# Remodelling an antibody Fv against a LysR family regulator

The target, a LysR family transcriptional regulator from Bacteroidota (possibly a single domain): MFDFRLKVFDTVAKRLNFTKAANELNITQPAVTKHIKEIELNFNIKLFERNGTKIKLTKAGEILLKYTEEILVMSQMC

The starting antibody Fv: VH: QVQLQQSGSELVRPGASVKLSCKASGYTFTDYYMHWVKQRPGQGLEWIGTINPGLDIAYYDEKFKNKATLTVDTSSSTAFMQLSSLTSEDSAVYFCTRNSPPSQTSLDIDYWGQGTLVTVSA VL: QAVVTQESALTTSPGETVTLTCRSSTGAITTSDNVNWVQEKPDHFFTGLIGDTNNRFPGVPARFSGSLIGHKAALTITGAQTEDESVYFCALITLTHSVFGGGTKLTVL

HC and LC mark the antibody's heavy and light chains, each numbered sequentially. Every structure and binding outcome here was predicted by computer, not measured.

The starting site combined charged helical surfaces with a stretch of strand. HC Y33, N52 and Y59 hydrogen bonded to target E69, CDR-H3 lay against target L16, N51, K54 and L57, and the light chain met target K14, K20 and N23. Each round modified the template, meaning the best design so far.

## Round 1: LC N55H

LC N55, in CDR-L2, only grazed target K54. With histidine there, the binder likely ranked alongside the template, which was kept. The variant could not be placed reliably, so the tie said little about this peripheral position.

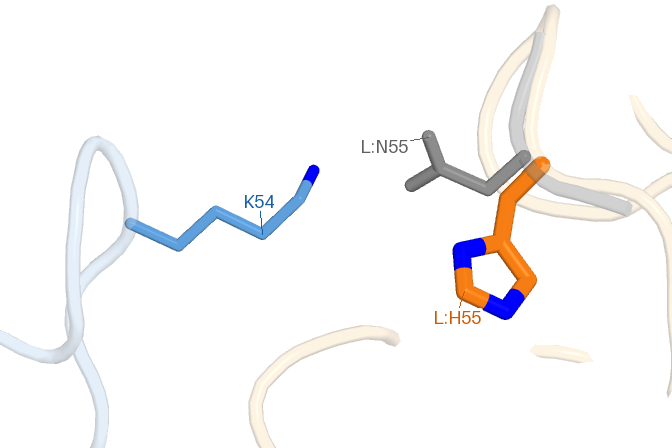
LC N55H near target K54, with the old side chain gray, the new one orange and target residues blue. Each close-up shows one of several predicted models, with close polar atoms joined by dashes; a bond that most other predictions lack is treated as absent in the text.

## Round 2: HC Y59K

HC Y59, in CDR-H2, hydrogen bonded to target K14 and E69. Carrying lysine, the binder was impaired in predicted binding, and the template stayed. No dependable pose emerged. Lysine could in principle pair with E69, but it may have been repelled by K14, and it lacked tyrosine's broad ring.

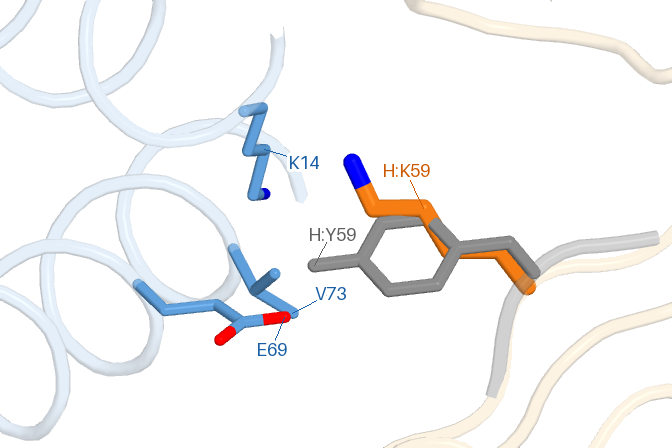
HC Y59K laid onto the template's pose, with target K14, E69 and V73.

## Round 3: HC T105V

HC T105, in CDR-H3, rested against target N51 and K54. With valine substituted, the template was expected to remain the better binder. The variant's position was uncertain. Valine has threonine's shape without its hydroxyl, so this polar patch may have preferred a side chain capable of hydrogen bonding.

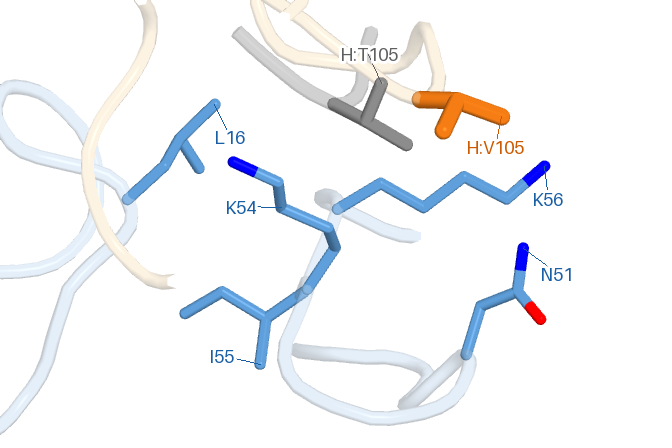
HC T105V beside target N51, K54, I55 and K56.

## Round 4: HC L107I

HC L107, also in CDR-H3, packed against target K14, R15 and L16. With isoleucine in place, predicted binding stayed about level, and leucine was retained. Isoleucine still reached K14 and L16 but not R15, suggesting that greasy contact mattered more here than exact branching.

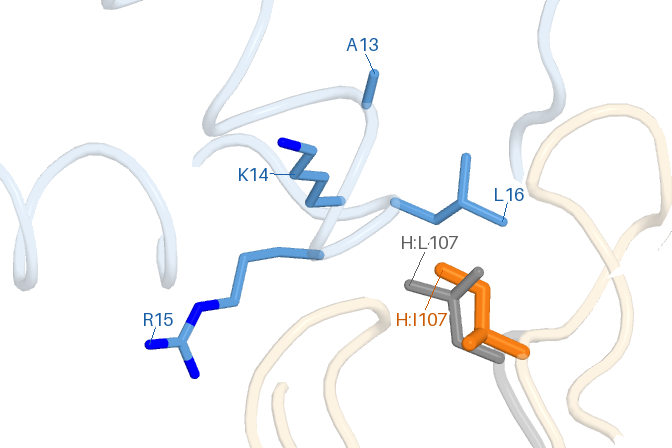
HC L107I with target A13, K14, R15 and L16.

## Round 5: HC Y59G with LC T31S, N34F and D52T

HC Y59 bonded to target K14 and E69, LC T31 and N34 brushed target K20, and LC D52 formed a salt bridge with target K54. With all four replaced, the binder likely ranked below the template and was dropped. It had no convincing pose. Removing the tyrosine and the salt bridge were both plausible costs, though their effects could not be separated.

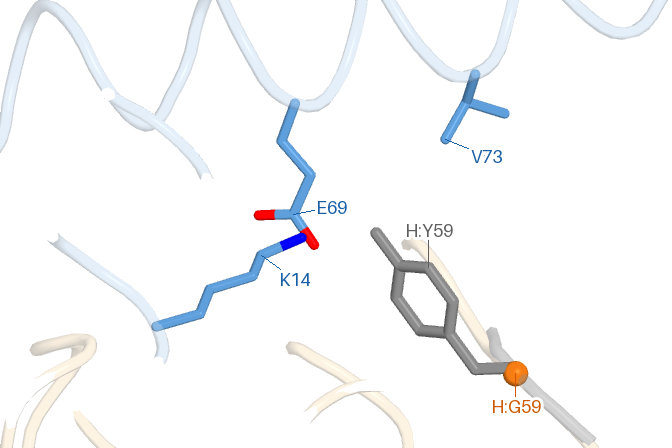
HC Y59G laid onto the template's pose, with target K14, E69 and V73.

## Round 6: LC S32D

LC S32, in CDR-L1, lay against target K20 and hydrogen bonded to N23. Carrying aspartate, the binder was essentially unchanged in predicted binding, so serine stayed. The aspartate kept the K20 contact and bonded to target N17 instead, apparently trading one polar partner for another.

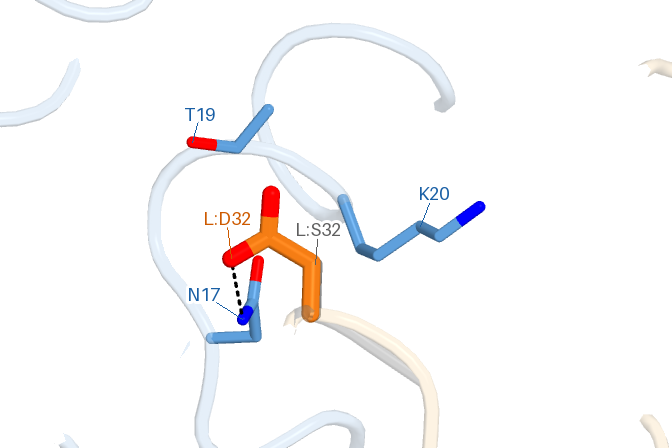
LC S32D with target N17, T19 and K20, the old binder laid onto the new pose.

## Round 7: HC S103T and LC S32I

HC S103 sat against target E62, while LC S32 contacted target K20 and N23. Once both were replaced, the template was predicted to be far outperformed, and the variant took its place.

The pose shifted. HC T103 now packed against target K56, and LC I32 against target N23 and E24. HC Y33 and N52 moved their hydrogen bonds from target E69 to E62, and HC L55 left target K66. The larger, branched side chains may have favored this new seating, but neither was tested alone.

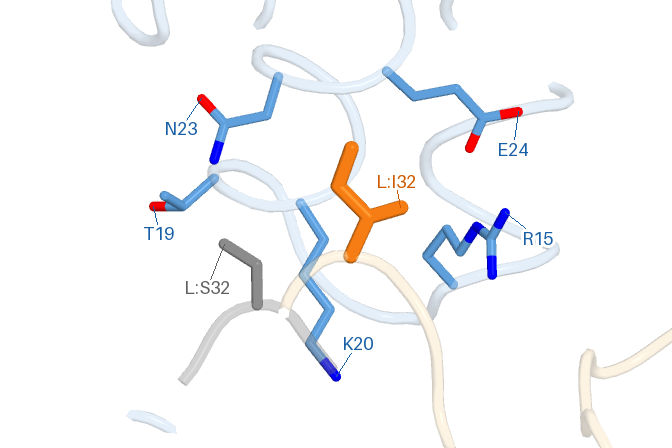
LC S32I with target R15, K20, N23 and E24.

## Round 8: HC T103D and T105R with LC I32D and L95I

HC T103 leaned on target K56, and HC T105 now only skimmed the area around target L16 and K54. LC I32 met target N23 and E24, while LC L95 packed against target K14, their backbones hydrogen bonded. With these replacements, predicted binding fell sharply, and the template stood.

No reliable pose was found. Charge may have contributed, since the template's pose would put LC D32 near target E24 and HC R105 near target K54.

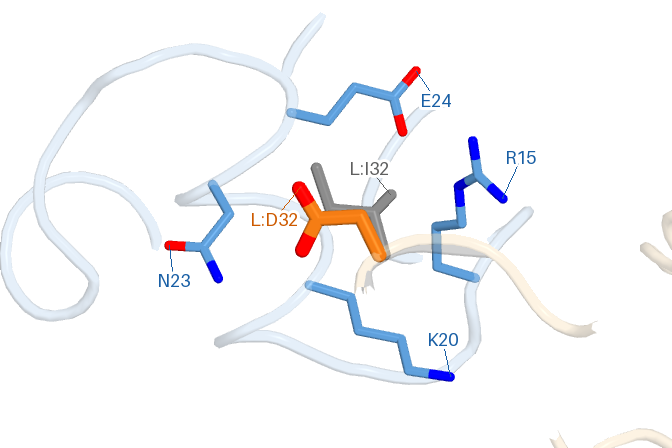
LC I32D laid onto the template's pose, with target R15, K20, N23 and E24.

## Round 9: HC P102I and T105D with LC I32D and L95I

HC P102 lightly touched target L16, I55 and K56, and the other three residues sat as in round 8. With this set, the binder likely ranked far below the template and was discarded.

Its placement was again unresolved. Reversing the charge at HC 105 brought no rescue, which cast suspicion on the shared LC I32D and L95I without convicting either. Aspartate at LC 32 had been tolerated in round 6, before the pose shifted.

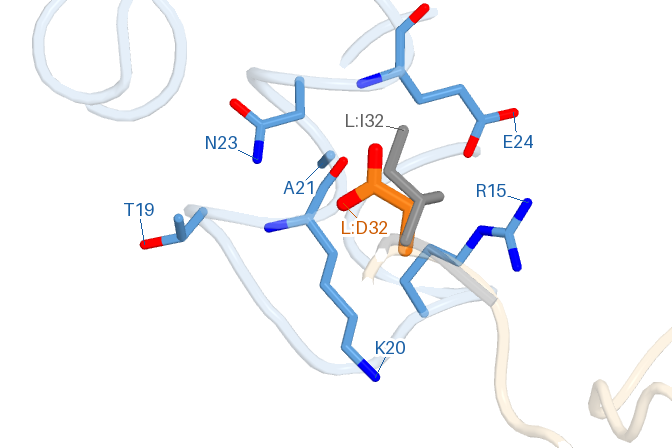
LC I32D laid onto the template's pose, with target K20, N23 and E24 among its neighbors.

## Round 10: HC P101Y and T105Q with LC D33S and T53I

HC P101 and LC T53 had no stable target contact. HC T105 skimmed target K54 and its surroundings, and LC D33 grazed target R15 and K20. Carrying all four replacements, the binder was improved in predicted binding and became the template.

HC Q105 packed along target K54, I55 and K56, and LC L95 gained contact with target A13. LC S33 remained marginal, while HC Y101 and LC I53 found no consistent partner. Glutamine's reach offered the most visible explanation, though the gain belonged to the group.

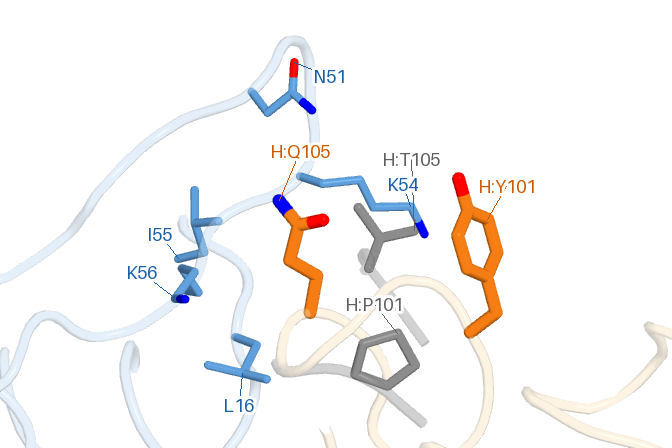
HC T105Q and P101Y with target L16, K54, I55 and K56, the old binder laid onto the new pose.

## Round 11: HC Q105T

HC Q105 lay along target K54, I55 and K56. With threonine restored, the template was expected to be by far the better binder, and it was kept. The variant had no trustworthy pose. This single reversal showed that the current design depended on glutamine, probably because threonine was too short to lie along the strand.

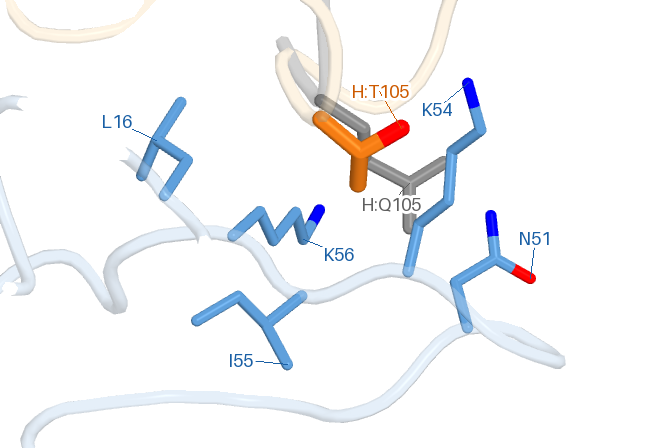
HC Q105T with target N51, K54, I55 and K56.

## Round 12: HC N52K, A58L, Y59Q and Q105Y

HC N52 and Y59 hydrogen bonded to target E62, and Y59 also packed against target L65 and K66. The HC A58 backbone bonded to K66, and HC Q105 lay on the strand. With these replacements in place, predicted binding dropped steeply, leaving the template unchanged.

The complex could not be modelled with confidence. Both CDR-H2 and CDR-H3 had been altered at contact points, so no single cause stood out.

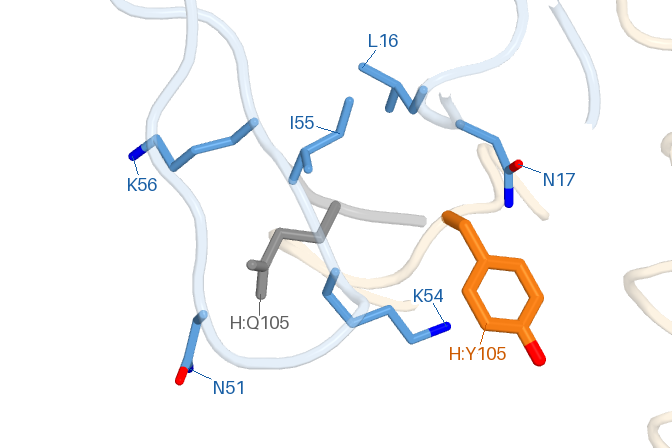
HC Q105Y laid onto the template's pose, with target L16, K54, I55 and K56.

## Round 13: HC L55V and LC L95F

HC L55 packed against target K59 and E62. LC L95 nestled against target A13 and K14, with its backbone bond to K14. With both leucines replaced, the binder likely ranked well below the template and was set aside.

No clear pose remained. Valine may have been too short, phenylalanine too bulky, or both.

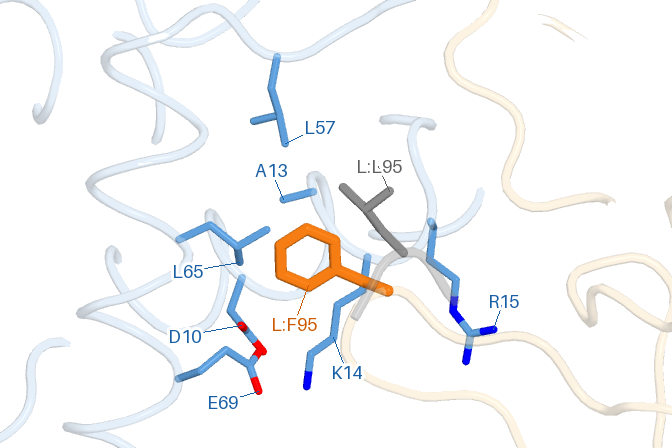
LC L95F laid onto the template's pose, with target A13, K14, R15, L57 and L65.

## Round 14: HC N99F

HC N99, near the base of CDR-H3, made no lasting contact with the target. Carrying phenylalanine, the binder was improved in predicted binding and became the template.

The ring also stayed off the target, but HC Y59 gained a hydrogen bond to the target K66 backbone and packed against E69. The effect seemed indirect, perhaps through better support of the binding loops.

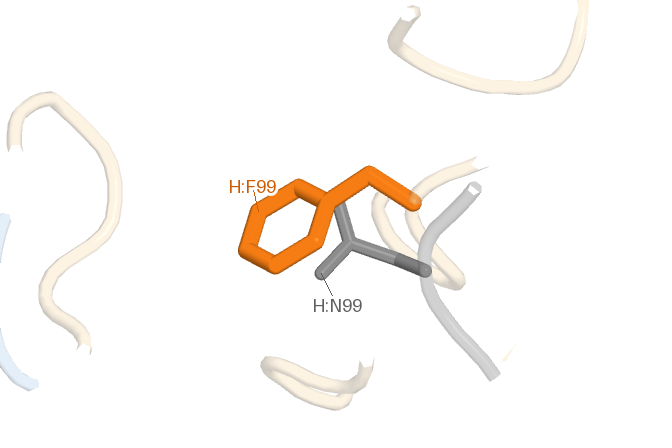
HC N99F, with no target residue close enough to draw.

## Round 15: HC A58F and P102S

HC A58 bonded through its backbone to target K66, and HC P102 just reached target K56. With both replaced, the template was predicted to remain much the better binder.

HC F58 kept the backbone bond, and HC S102 brushed target T53. HC Y59, however, exchanged its K66 bond and E69 packing for a bond to target E62, while HC Q105 lost target K56. Added bulk or the loss of proline's rigidity may have unsettled these neighbors.

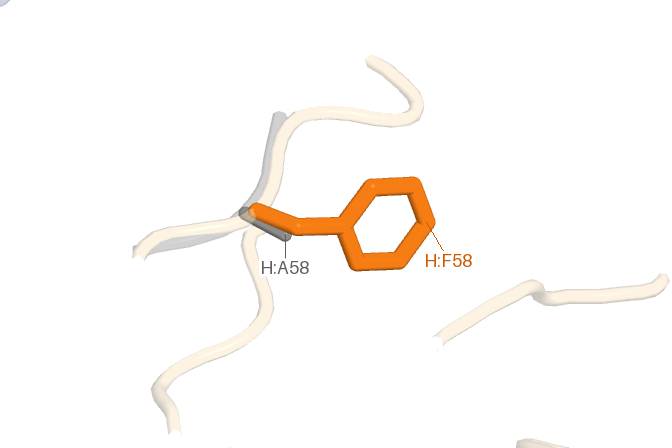
HC A58F, the old binder laid onto the new pose, with no target residue close enough to draw.

## The resulting design

The best design came from round 14 and was predicted to bind far better than the start, with a confidently modelled interface. It carried HC N99F, P101Y, S103T and T105Q, plus LC S32I, D33S and T53I.

Its sequence: VH: QVQLQQSGSELVRPGASVKLSCKASGYTFTDYYMHWVKQRPGQGLEWIGTINPGLDIAYYDEKFKNKATLTVDTSSSTAFMQLSSLTSEDSAVYFCTRFSYPTQQSLDIDYWGQGTLVTVSA VL: QAVVTQESALTTSPGETVTLTCRSSTGAITTISNVNWVQEKPDHFFTGLIGDINNRFPGVPARFSGSLIGHKAALTITGAQTEDESVYFCALITLTHSVFGGGTKLTVL

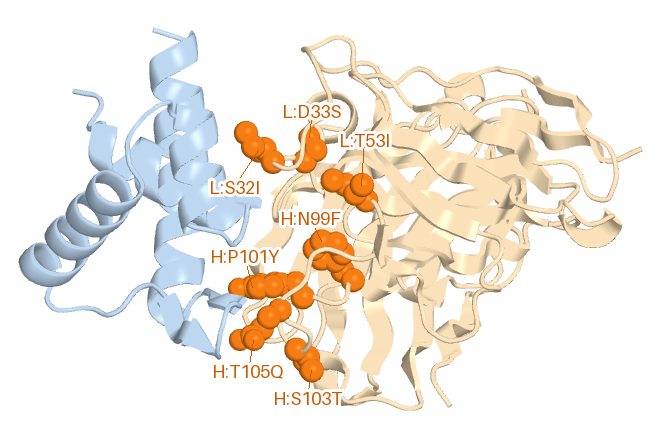
The final complex, with the target pale blue, the binder pale orange and side chains that differ from the start as orange spheres.

## What this target wants

Along the target's strand, the predictions favored long, neutral, polar glutamine at HC 105, packed against K54 and K56. In the final model, HC Y101 also lay against target L16 and K56 and bonded to the L57 backbone. HC L107 covered L16, and aromatic HC F99 seemed to help from behind the interface.

On the neighboring helix, the favored design offered target E62 hydrogen bonds from HC Y33 and N52, with aliphatic packing from HC L55 and the HC Y59 ring across target L65, K66 and E69. Its light chain set leucine at 95 against target A13 and K14, isoleucine at 32 against target R15, N23 and E24, and aspartate at 52 in a salt bridge with target K20.

The predictions most directly disfavored short side chains at HC 105 and lysine at HC 59. Grouped replacements also argued, less certainly, against aspartate at LC 32 in the shifted pose and against disturbing LC L95 or HC P102. Despite the target's many charged residues, the favored replacements were all uncharged.